# Fitting a minibinder to a bacterial DUF6980 protein

How can a small helical protein grip a surface where oily and charged groups lie side by side? This site on a bacterial DUF6980 family protein mixes an exposed tryptophan, prolines and leucines with acidic and basic side chains. Covering nonpolar atoms is generally favorable, but a polar group that gives up water needs a new partner.

Target sequence: MNCKKYRELYEKHSKLPLSKEIWNSSLHGEWIRHQDNCKKDCADWTISQRIIARGYNPINFPCVHIADQVTQKCLDHPDPMNCPDILIIYSVQEKIYELPIRDGGKSGSKIDFCPWCGVALKPIKGNF

Starting binder, 89 residues: MAFENLSAAGLEAAVETLERLLEIVEAGGTDALTEEEFVDFQIGVEMLRNSRRFRRAVRRLAYQRGSDESGFAVYERLMRRVRRAQNLN

Predicted starting complex, target first:
């Protein structure tokens, strides 16, 4: 399955639940294999689709990896600094990104580049 | 429901659900699941594959259960079971 076909099938194959017929089909298996193994940009494209589904515009973020991190929510921890599942904190007021230090306090290390793609970090555009 | 918004405890419960449903599927295929279980199974598989928060919950549960395996080893063992259930050889 090529990248064009993967992206064309995304709406049908990504919207759960699927019927048992579709889930067990060879086409769905090929689609999943492409999602897991694509050496081109389909991994980033798939993340962008998830960001859109969360109600955000991926272009407002420095990259899809940062968008993925900062758009996650935790119902148990209104302050994301206290959530053990959050890797990156964005300060709206200071317009900086931090790696939280999990020492029981609220400290963090400022980062200037994405740990995944190396892009230089910029403030999030619009109302975040 | 947006599973990406689950609490940490909710994610651990979802991992336990996926593990239970995998045992059923391994014994009798997806036809052994009820309709509701099949929905939950699909969601659990999607989260394991594509949610870093869910994968961290997998590691936390393994640690709580006394595992000394790396997080990657725990993930890969569970993901191998999922691939077999999806017929991805």
């Amino acid at each position: 399955m090529n990248c064009k076909k993967y992206r064309e099938l995304y709406e049908k194959h990504s919207k759960l639940p699927l019927s048992k017929e579709i889930w067990n089909s060879s086409l769905h298996g090929e689609w999943i294999r492409h999602q897991d193994n694509c050496k081109k940009d389909c991994a980033d494209w798939t993340i962008s689709q998830r960001i859109i589904a969360r109600g955000y515009n991926p272009i407002n973020f420095p990259c899809v990896h940062i968008a993925d991190q900062v758009t996650q929510k935790c119902l148990d921890h209104p302050d994301p600094m206290n959530c053990p599942d959050i890797l990156i904190i964005y300060s709206v007021q200071e317009k900086i990104y931090e790696l939280p230090i999990r020492d029981g306090g609220k400290s963090g290390s400022k980062i200037d580049f994405c740990p995944w793609c190396g892009v230089a970090l910029k403030p999030i555009k619009g109302n975040f | 429901m947006a599973f990406e918004n689950l609490s940490a405890a909710g994610l651990e419960a979802a991992v336990e659900t996926l593990e239970r449903l995998l045992e059923i599927v391994e014994a009798g295929g997806t036809d052994a699941l009820t309709e509701e279980e099949f929905v939950d199974f699909q969601i659990g598989v999607e989260m394991l594959r594509n949610s870093r928060r869910f994968r961290r919950a997998v590691r936390r549960l393994a640690y709580q259960r006394g595992s000394d395996e790396s997080g990657f080893a725990v993930y890969e063992r569970l993901m191998r079971r999922v691939r077999r259930a999806q017929n991805l050889n």

Every structure and binding effect described here comes from computation, and none has been measured. Each design makes substitutions in the parent, the best binder so far, and is compared with it. Substituted residues always belong to the binder.

## The central helix and its flanks

What follows from changing arginine 49 to tyrosine in helix 2 and arginine 56 to leucine in helix 3?

Prediction: A loss in binding, so the starting binder remains the parent. Arg49 lies against target Ile32 and forms a salt bridge with Asp36, which tyrosine only grazes. Leu56 gives up arginine's salt bridge and hydrogen bond to target Asp85. Removing positive charge opposite both acids plausibly explains the loss.

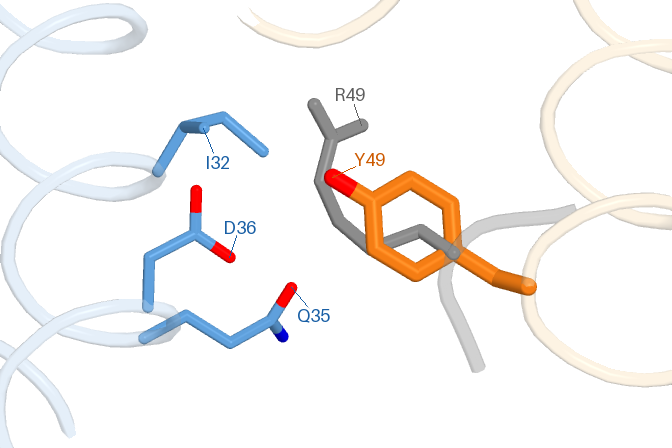
Arginine 49 to tyrosine beside target Ile32, Gln35 and Asp36, with the old side chain gray, the new one orange and target residues blue. The close-ups each come from a single predicted structure, whose polar contacts are dashed; a bond that most other predictions lack is treated as absent in the text.

How does the binder respond to phenylalanine 41 to tyrosine and leucine 88 to tyrosine?

Prediction: Binding is about the same, and the parent stays. Either ring at 41, in helix 2, rests on target Trp23. Near the binder's tail, Leu88 covers target Gly29 and Ile32, whereas tyrosine covers Ile32 and Arg33 and hydrogen-bonds to Asp36 and Asn37. These bonds may merely replace bonds to water.

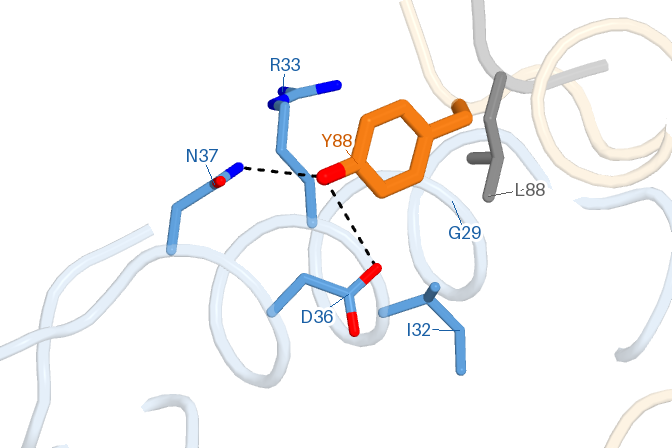
Leucine 88 to tyrosine, with target Gly29, Ile32, Arg33, Asp36 and Asn37.

What about glutamate 4 to tyrosine, in the opening loop, with arginine 49 to glutamine?

Prediction: No clear change, and neither is kept. Position 4 loses its salt bridge to target Arg54, while Gln49 trades the bridge to target Asp36 for a hydrogen bond to Gln35. A neutral polar residue can apparently serve at 49.

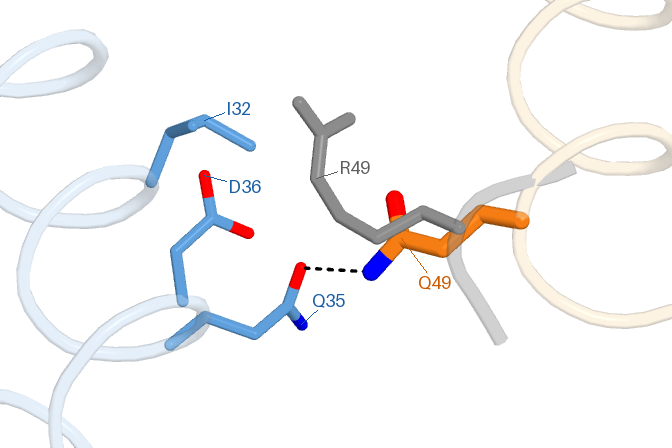
Arginine 49 to glutamine, with target Ile32, Gln35 and Asp36.

Where do threonine 30 to arginine, in a loop, and arginine 49 to lysine lead?

Prediction: This design binds more weakly and is set aside. Lys49 still pairs with target Asp36 but leaves Ile32. Arg30 keeps threonine's hydrogen bond to target Asn24 but loses the backbone bond to Lys20, and binder Asp31 loses its bridge to that lysine. Positive charge near target Lys20 may be unwelcome, though either substitution could be responsible.

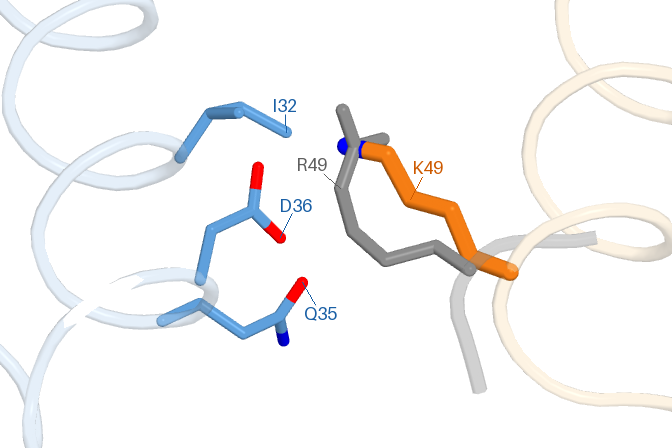
Arginine 49 to lysine, with target Ile32, Gln35 and Asp36.

What happens with phenylalanine 38 to tryptophan, in helix 2, and leucine 88 to lysine?

Prediction: A loss, leaving the parent in place. Trp38 preserves phenylalanine's contacts with target Ser19, Lys20 and Trp23 and adds a hydrogen bond to the Leu18 backbone. Lys88, however, abandons target Gly29 and Ile32 for Asn24. Losing that nonpolar cover is a plausible cause, although the larger ring may also carry a cost.

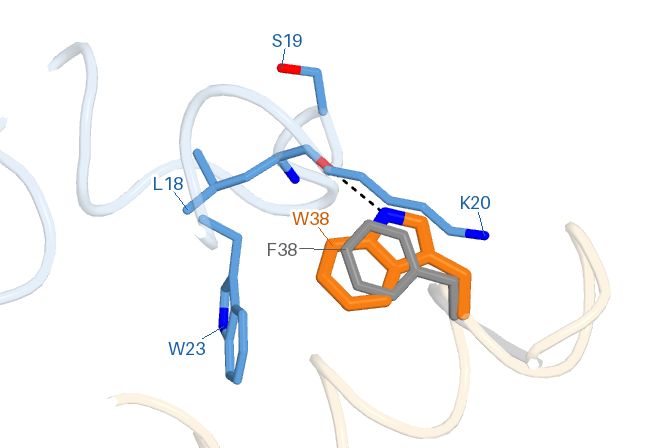
Phenylalanine 38 to tryptophan, with target Leu18, Ser19, Lys20 and Trp23.

## The target's loops around Pro84 and Lys20

How does the design fare with alanine 8 to phenylalanine in helix 1 and arginine 52 to glutamine in helix 3?

Prediction: A gain, and this design becomes the parent. Ala8 offers only a backbone hydrogen bond to target Asp76. Phenylalanine keeps it and spreads over Cys74, His77, Cys83, Pro84 and Asp85. Gln52 exchanges a salt bridge with target Asp68 for a hydrogen bond to Gln69. Burying loop surface under a ring could help, but the gain belongs to the pair.

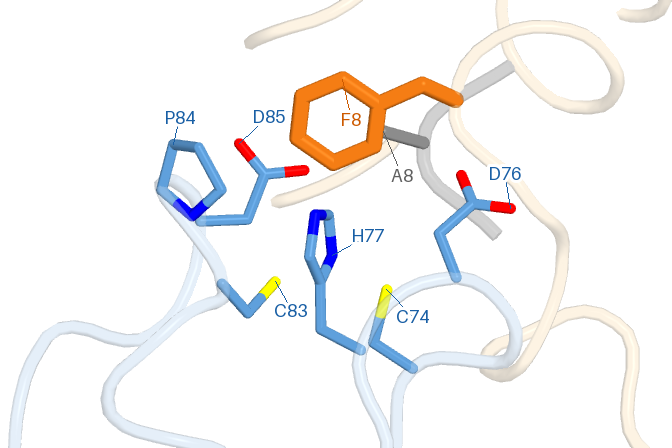
Alanine 8 to phenylalanine, with target Cys74, Asp76, His77, Cys83, Pro84 and Asp85.

What is the effect of aspartate 31 to leucine, in a loop, and arginine 60 to glutamine, in helix 3?

Prediction: Binding weakens, so both are dropped. Salt bridges disappear from Asp31 to target Lys20 and from Arg60 to target Asp85. Binder Phe8 also loses its hold on target Asp76, His77 and Pro84, so the cost may extend beyond the charges.

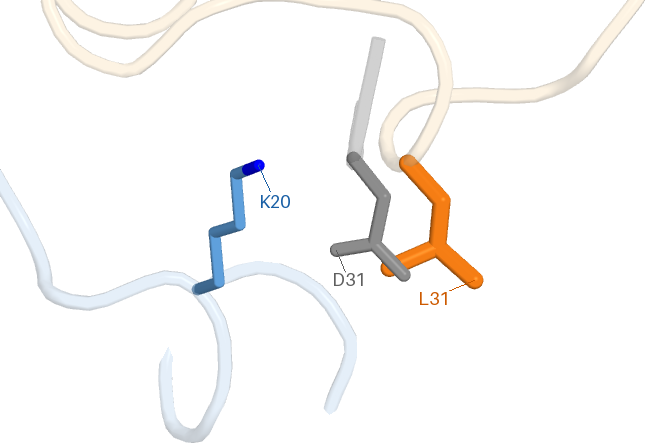
Aspartate 31 to leucine, with target Lys20.

And phenylalanine 8 to leucine with aspartate 31 to glutamate?

Prediction: Little changes, and the parent is retained. Leucine reaches only Pro84 and Asp85 of the target patch under the ring. Glu31 keeps its charge but scarcely meets target Lys20. Neither the full ring contact nor that salt bridge appears essential.

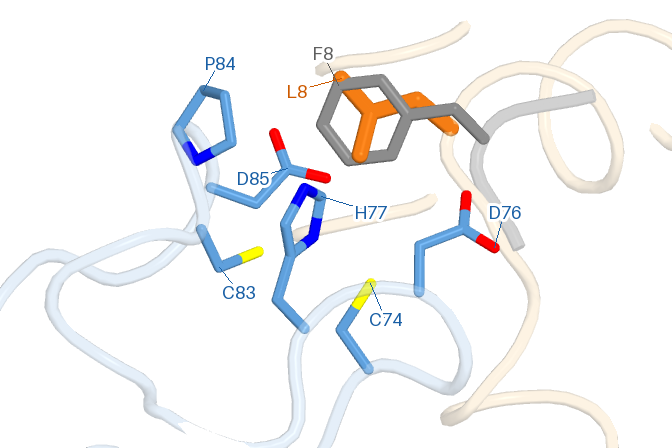
Phenylalanine 8 to leucine, with target Cys74, Asp76, His77, Cys83, Pro84 and Asp85.

What comes of leucine 6 to phenylalanine, in the opening loop, and phenylalanine 38 to serine?

Prediction: The design binds more weakly and is discarded. Either residue at 6 only brushes target Leu75. Ser38 leaves target Ser19 and Trp23 and hardly reaches Lys20, which also loses its bonds to binder Thr30 and Asp31. Loosening around this lysine may account for the loss.

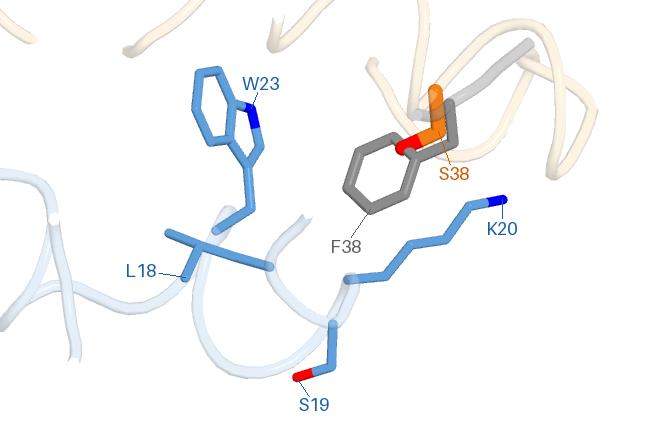
Phenylalanine 38 to serine, with target Leu18, Ser19, Lys20 and Trp23.

How do phenylalanine 38 to asparagine and arginine 53 to valine, in helix 3, compare?

Prediction: Binding is roughly level, and the parent stands. Asn38 leaves target Ser19 and Trp23 but, unlike serine, stays against Lys20. Val53 loses the salt bridge to target Asp85, yet still touches it and makes a backbone hydrogen bond to Gln72. New contacts elsewhere, including binder Arg56 with target Gln69, may compensate.

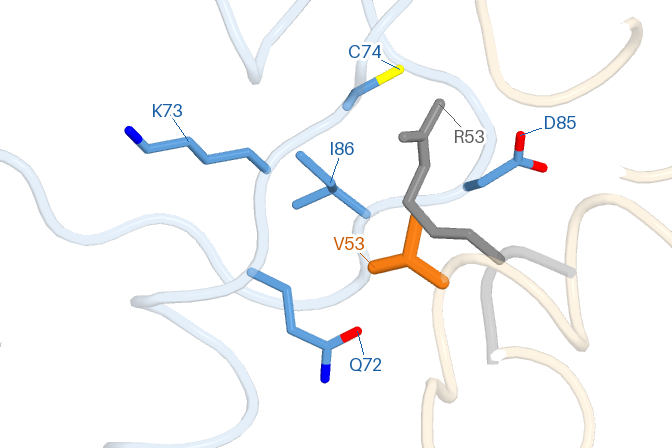
Arginine 53 to valine, with target Gln72, Lys73, Cys74, Asp85 and Ile86.

What results from phenylalanine 8 to alanine together with asparagine 50 to histidine, in helix 2?

Prediction: No appreciable shift, so the parent keeps Phe8. Alanine retains only the backbone bond to target Asp76. His50 leans on target Gln35 and hydrogen-bonds to it, where the parent's asparagine is barely in reach. Either histidine offsets the missing ring, or Gln52 supplies much of the earlier predicted gain.

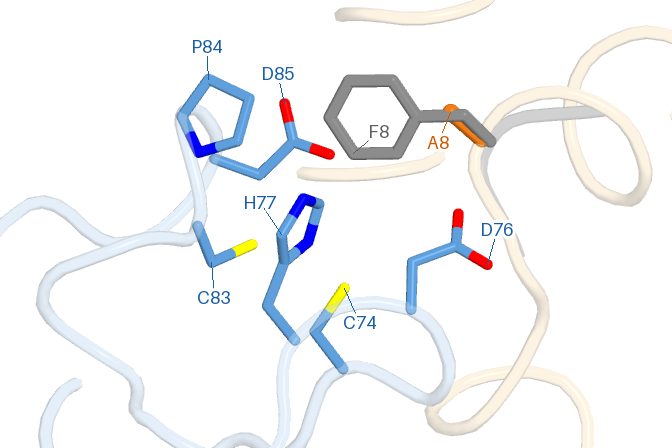
Phenylalanine 8 to alanine, with target Cys74, Asp76, His77, Cys83, Pro84 and Asp85.

## The Trp23 patch and its polar surroundings

What if glutamate 4 to aspartate accompanies phenylalanine 38 to asparagine?

Prediction: Binding holds about steady, and neither is adopted. The shorter acid still bridges to target Arg54. Asn38 again keeps only Lys20 of the ring's target partners, and binder Asp31 loses its salt bridge. Position 38 seems not to require an aromatic side chain.

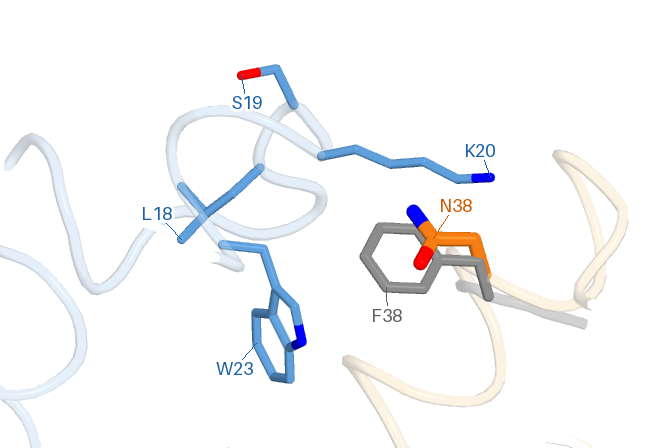
Phenylalanine 38 to asparagine, with target Leu18, Ser19, Lys20 and Trp23.

How does helix 2 take glutamine 42 to lysine and arginine 49 to lysine?

Prediction: A large loss, and the parent is unchanged. The variant has no reliable modelled placement, so its contacts are unknown. In the parent, Gln42 nestles among target Leu16, Pro17, Leu18 and Trp23 and hydrogen-bonds to the Leu18 backbone, while Arg49 pairs with target Asp36. Lys49 also appears in a milder predicted loss, which casts suspicion on putting a charge into the largely nonpolar setting of 42.

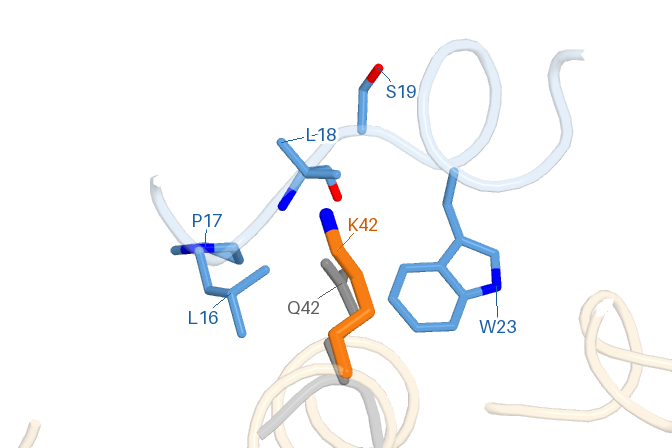
Glutamine 42 to lysine, with the variant overlaid on the parent's pose beside target Leu16, Pro17, Leu18, Ser19 and Trp23.

What do threonine 30 to glutamate and asparagine 50 to glutamine bring?

Prediction: This design binds more tightly and takes over as parent. Glu30 gives up the backbone bond to target Lys20 but hydrogen-bonds to Trp23 as well as Asn24. Gln50, one carbon longer than asparagine, turns marginal contacts into hydrogen bonds with target Gln35 and Arg50. Extra reach may help at both sites, though their shares cannot be separated.

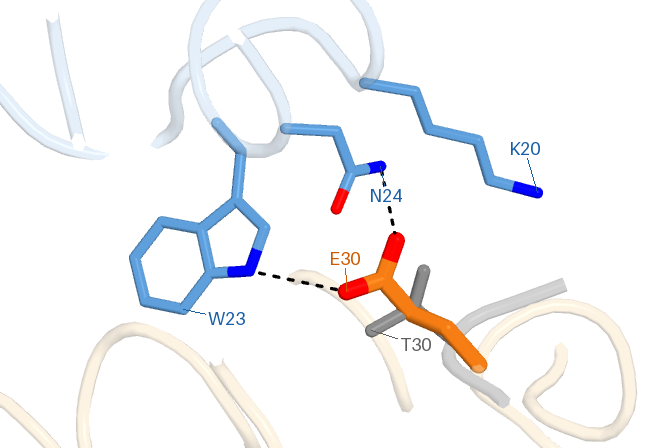
Threonine 30 to glutamate, with target Lys20, Trp23 and Asn24.

## Around the target's Asp85, Arg54 and Leu16

What follows from alanine 2 to asparagine, in the opening loop, and arginine 56 to histidine?

Prediction: Much the same binding, with no change of parent. Neither residue at 2 engages the target steadily. Arg56 touches target Asp85 and Leu87 and bonds to the Asp85 backbone. Histidine leaves Leu87 but still hydrogen-bonds to Asp85, which the earlier leucine cannot do and which may explain the tolerance.

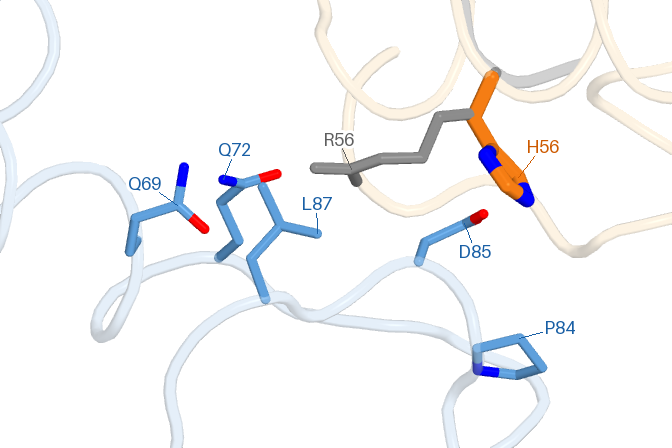
Arginine 56 to histidine, with target Gln69, Gln72, Pro84, Asp85 and Leu87.

How does the opening loop respond to glutamate 4 to aspartate and serine 7 to threonine?

Prediction: No clear gain or loss, and the parent continues. Asp4 slips out of the salt bridge with target Arg54, while Thr7 settles against target Asp76, which serine only skims. These changes may be minor or may cancel.

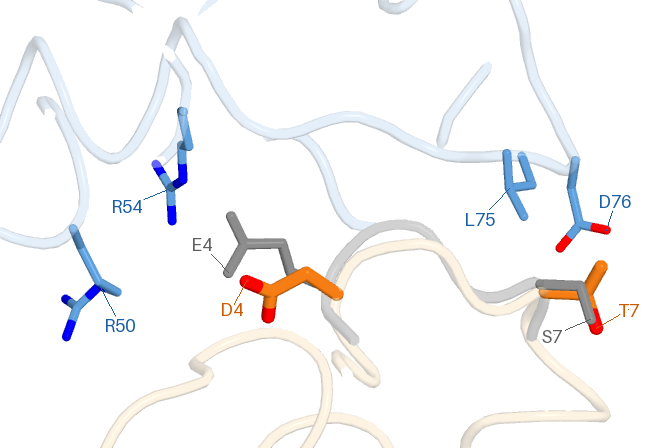
Glutamate 4 to aspartate and serine 7 to threonine, with target Arg50, Arg54, Leu75 and Asp76.

What about alanine 2 to asparagine paired with glutamate 4 to aspartate?

Prediction: Binding is essentially unaltered, so neither is carried forward. Asn2 finds no lasting partner, and here Asp4 keeps the bridge to target Arg54. Similar outcomes with and without that bridge suggest it contributes little.

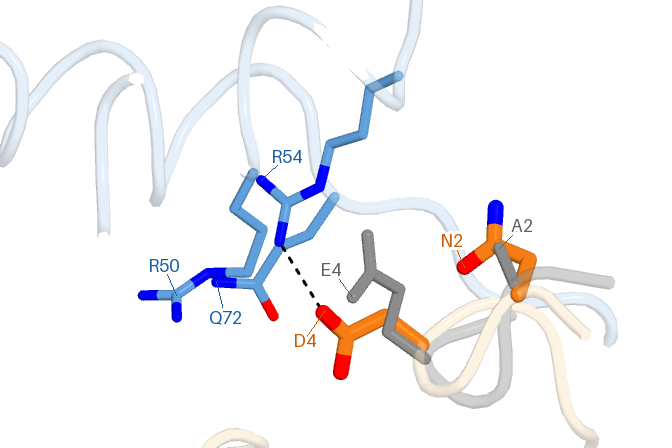
Glutamate 4 to aspartate and alanine 2 to asparagine, with target Arg50, Arg54 and Gln72.

What happens with alanine 2 to asparagine and glutamate 46 to aspartate, in helix 2?

Prediction: The design is on a par with the parent, which stays. Position 2 still has no steady contact, and either acid at 46 rests against target Leu16, so the extra carbon seems unnecessary.

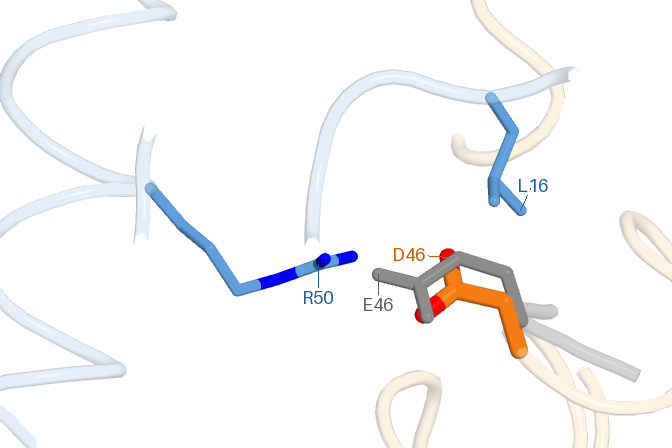
Glutamate 46 to aspartate, with target Leu16 and Arg50.

## What the target asks of a binder

The best design overall carries alanine 8 to phenylalanine, threonine 30 to glutamate, asparagine 50 to glutamine and arginine 52 to glutamine. It is predicted to bind more tightly than the starting binder, with a confidently modelled interface.

Final binder: MAFENLSFAGLEAAVETLERLLEIVEAGGEDALTEEEFVDFQIGVEMLRQSQRFRRAVRRLAYQRGSDESGFAVYERLMRRVRRAQNLN

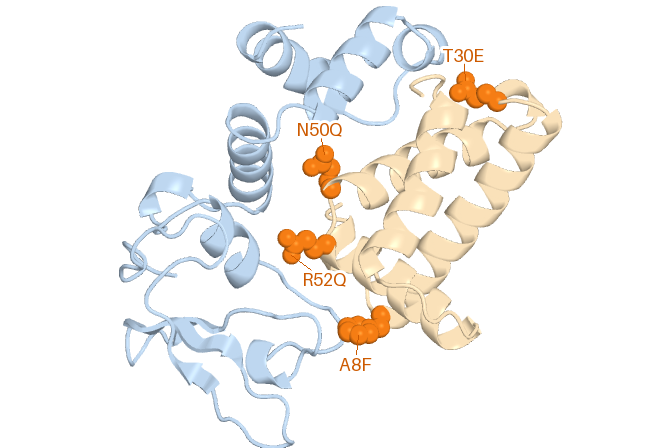
The final complex, with the target pale blue, the binder pale orange and side chains that differ from the start as orange spheres.

The predictions favor a largely nonpolar center around target Trp23 and Pro17, supplied by binder Phe38, Val39, Phe41 and Val45, with neutral Gln42 bonding to the target's Leu18 backbone. Binder Leu88 or a tyrosine covers target Ile32. Phe8 covers the target's loop surface around Pro84, although smaller residues are tolerated in the pairs tried.

Around these patches, they favor polar side chains that reach a partner: binder Glu30 to target Trp23 and Asn24, Gln50 to target Gln35 and Arg50, and Gln52 to target Gln69. Arginine or glutamine suits binder position 49, and binder arginines 53, 56 and 60 complement target Asp85, with some room for replacement.

Above all, they argue against combining lysines at binder positions 42 and 49. Milder predicted losses accompany Tyr49 with Leu56, Arg30 with Lys49, Trp38 with Lys88, Leu31 with Gln60, and Phe6 with Ser38. Each warning applies to the pair, since no substitution is tested alone.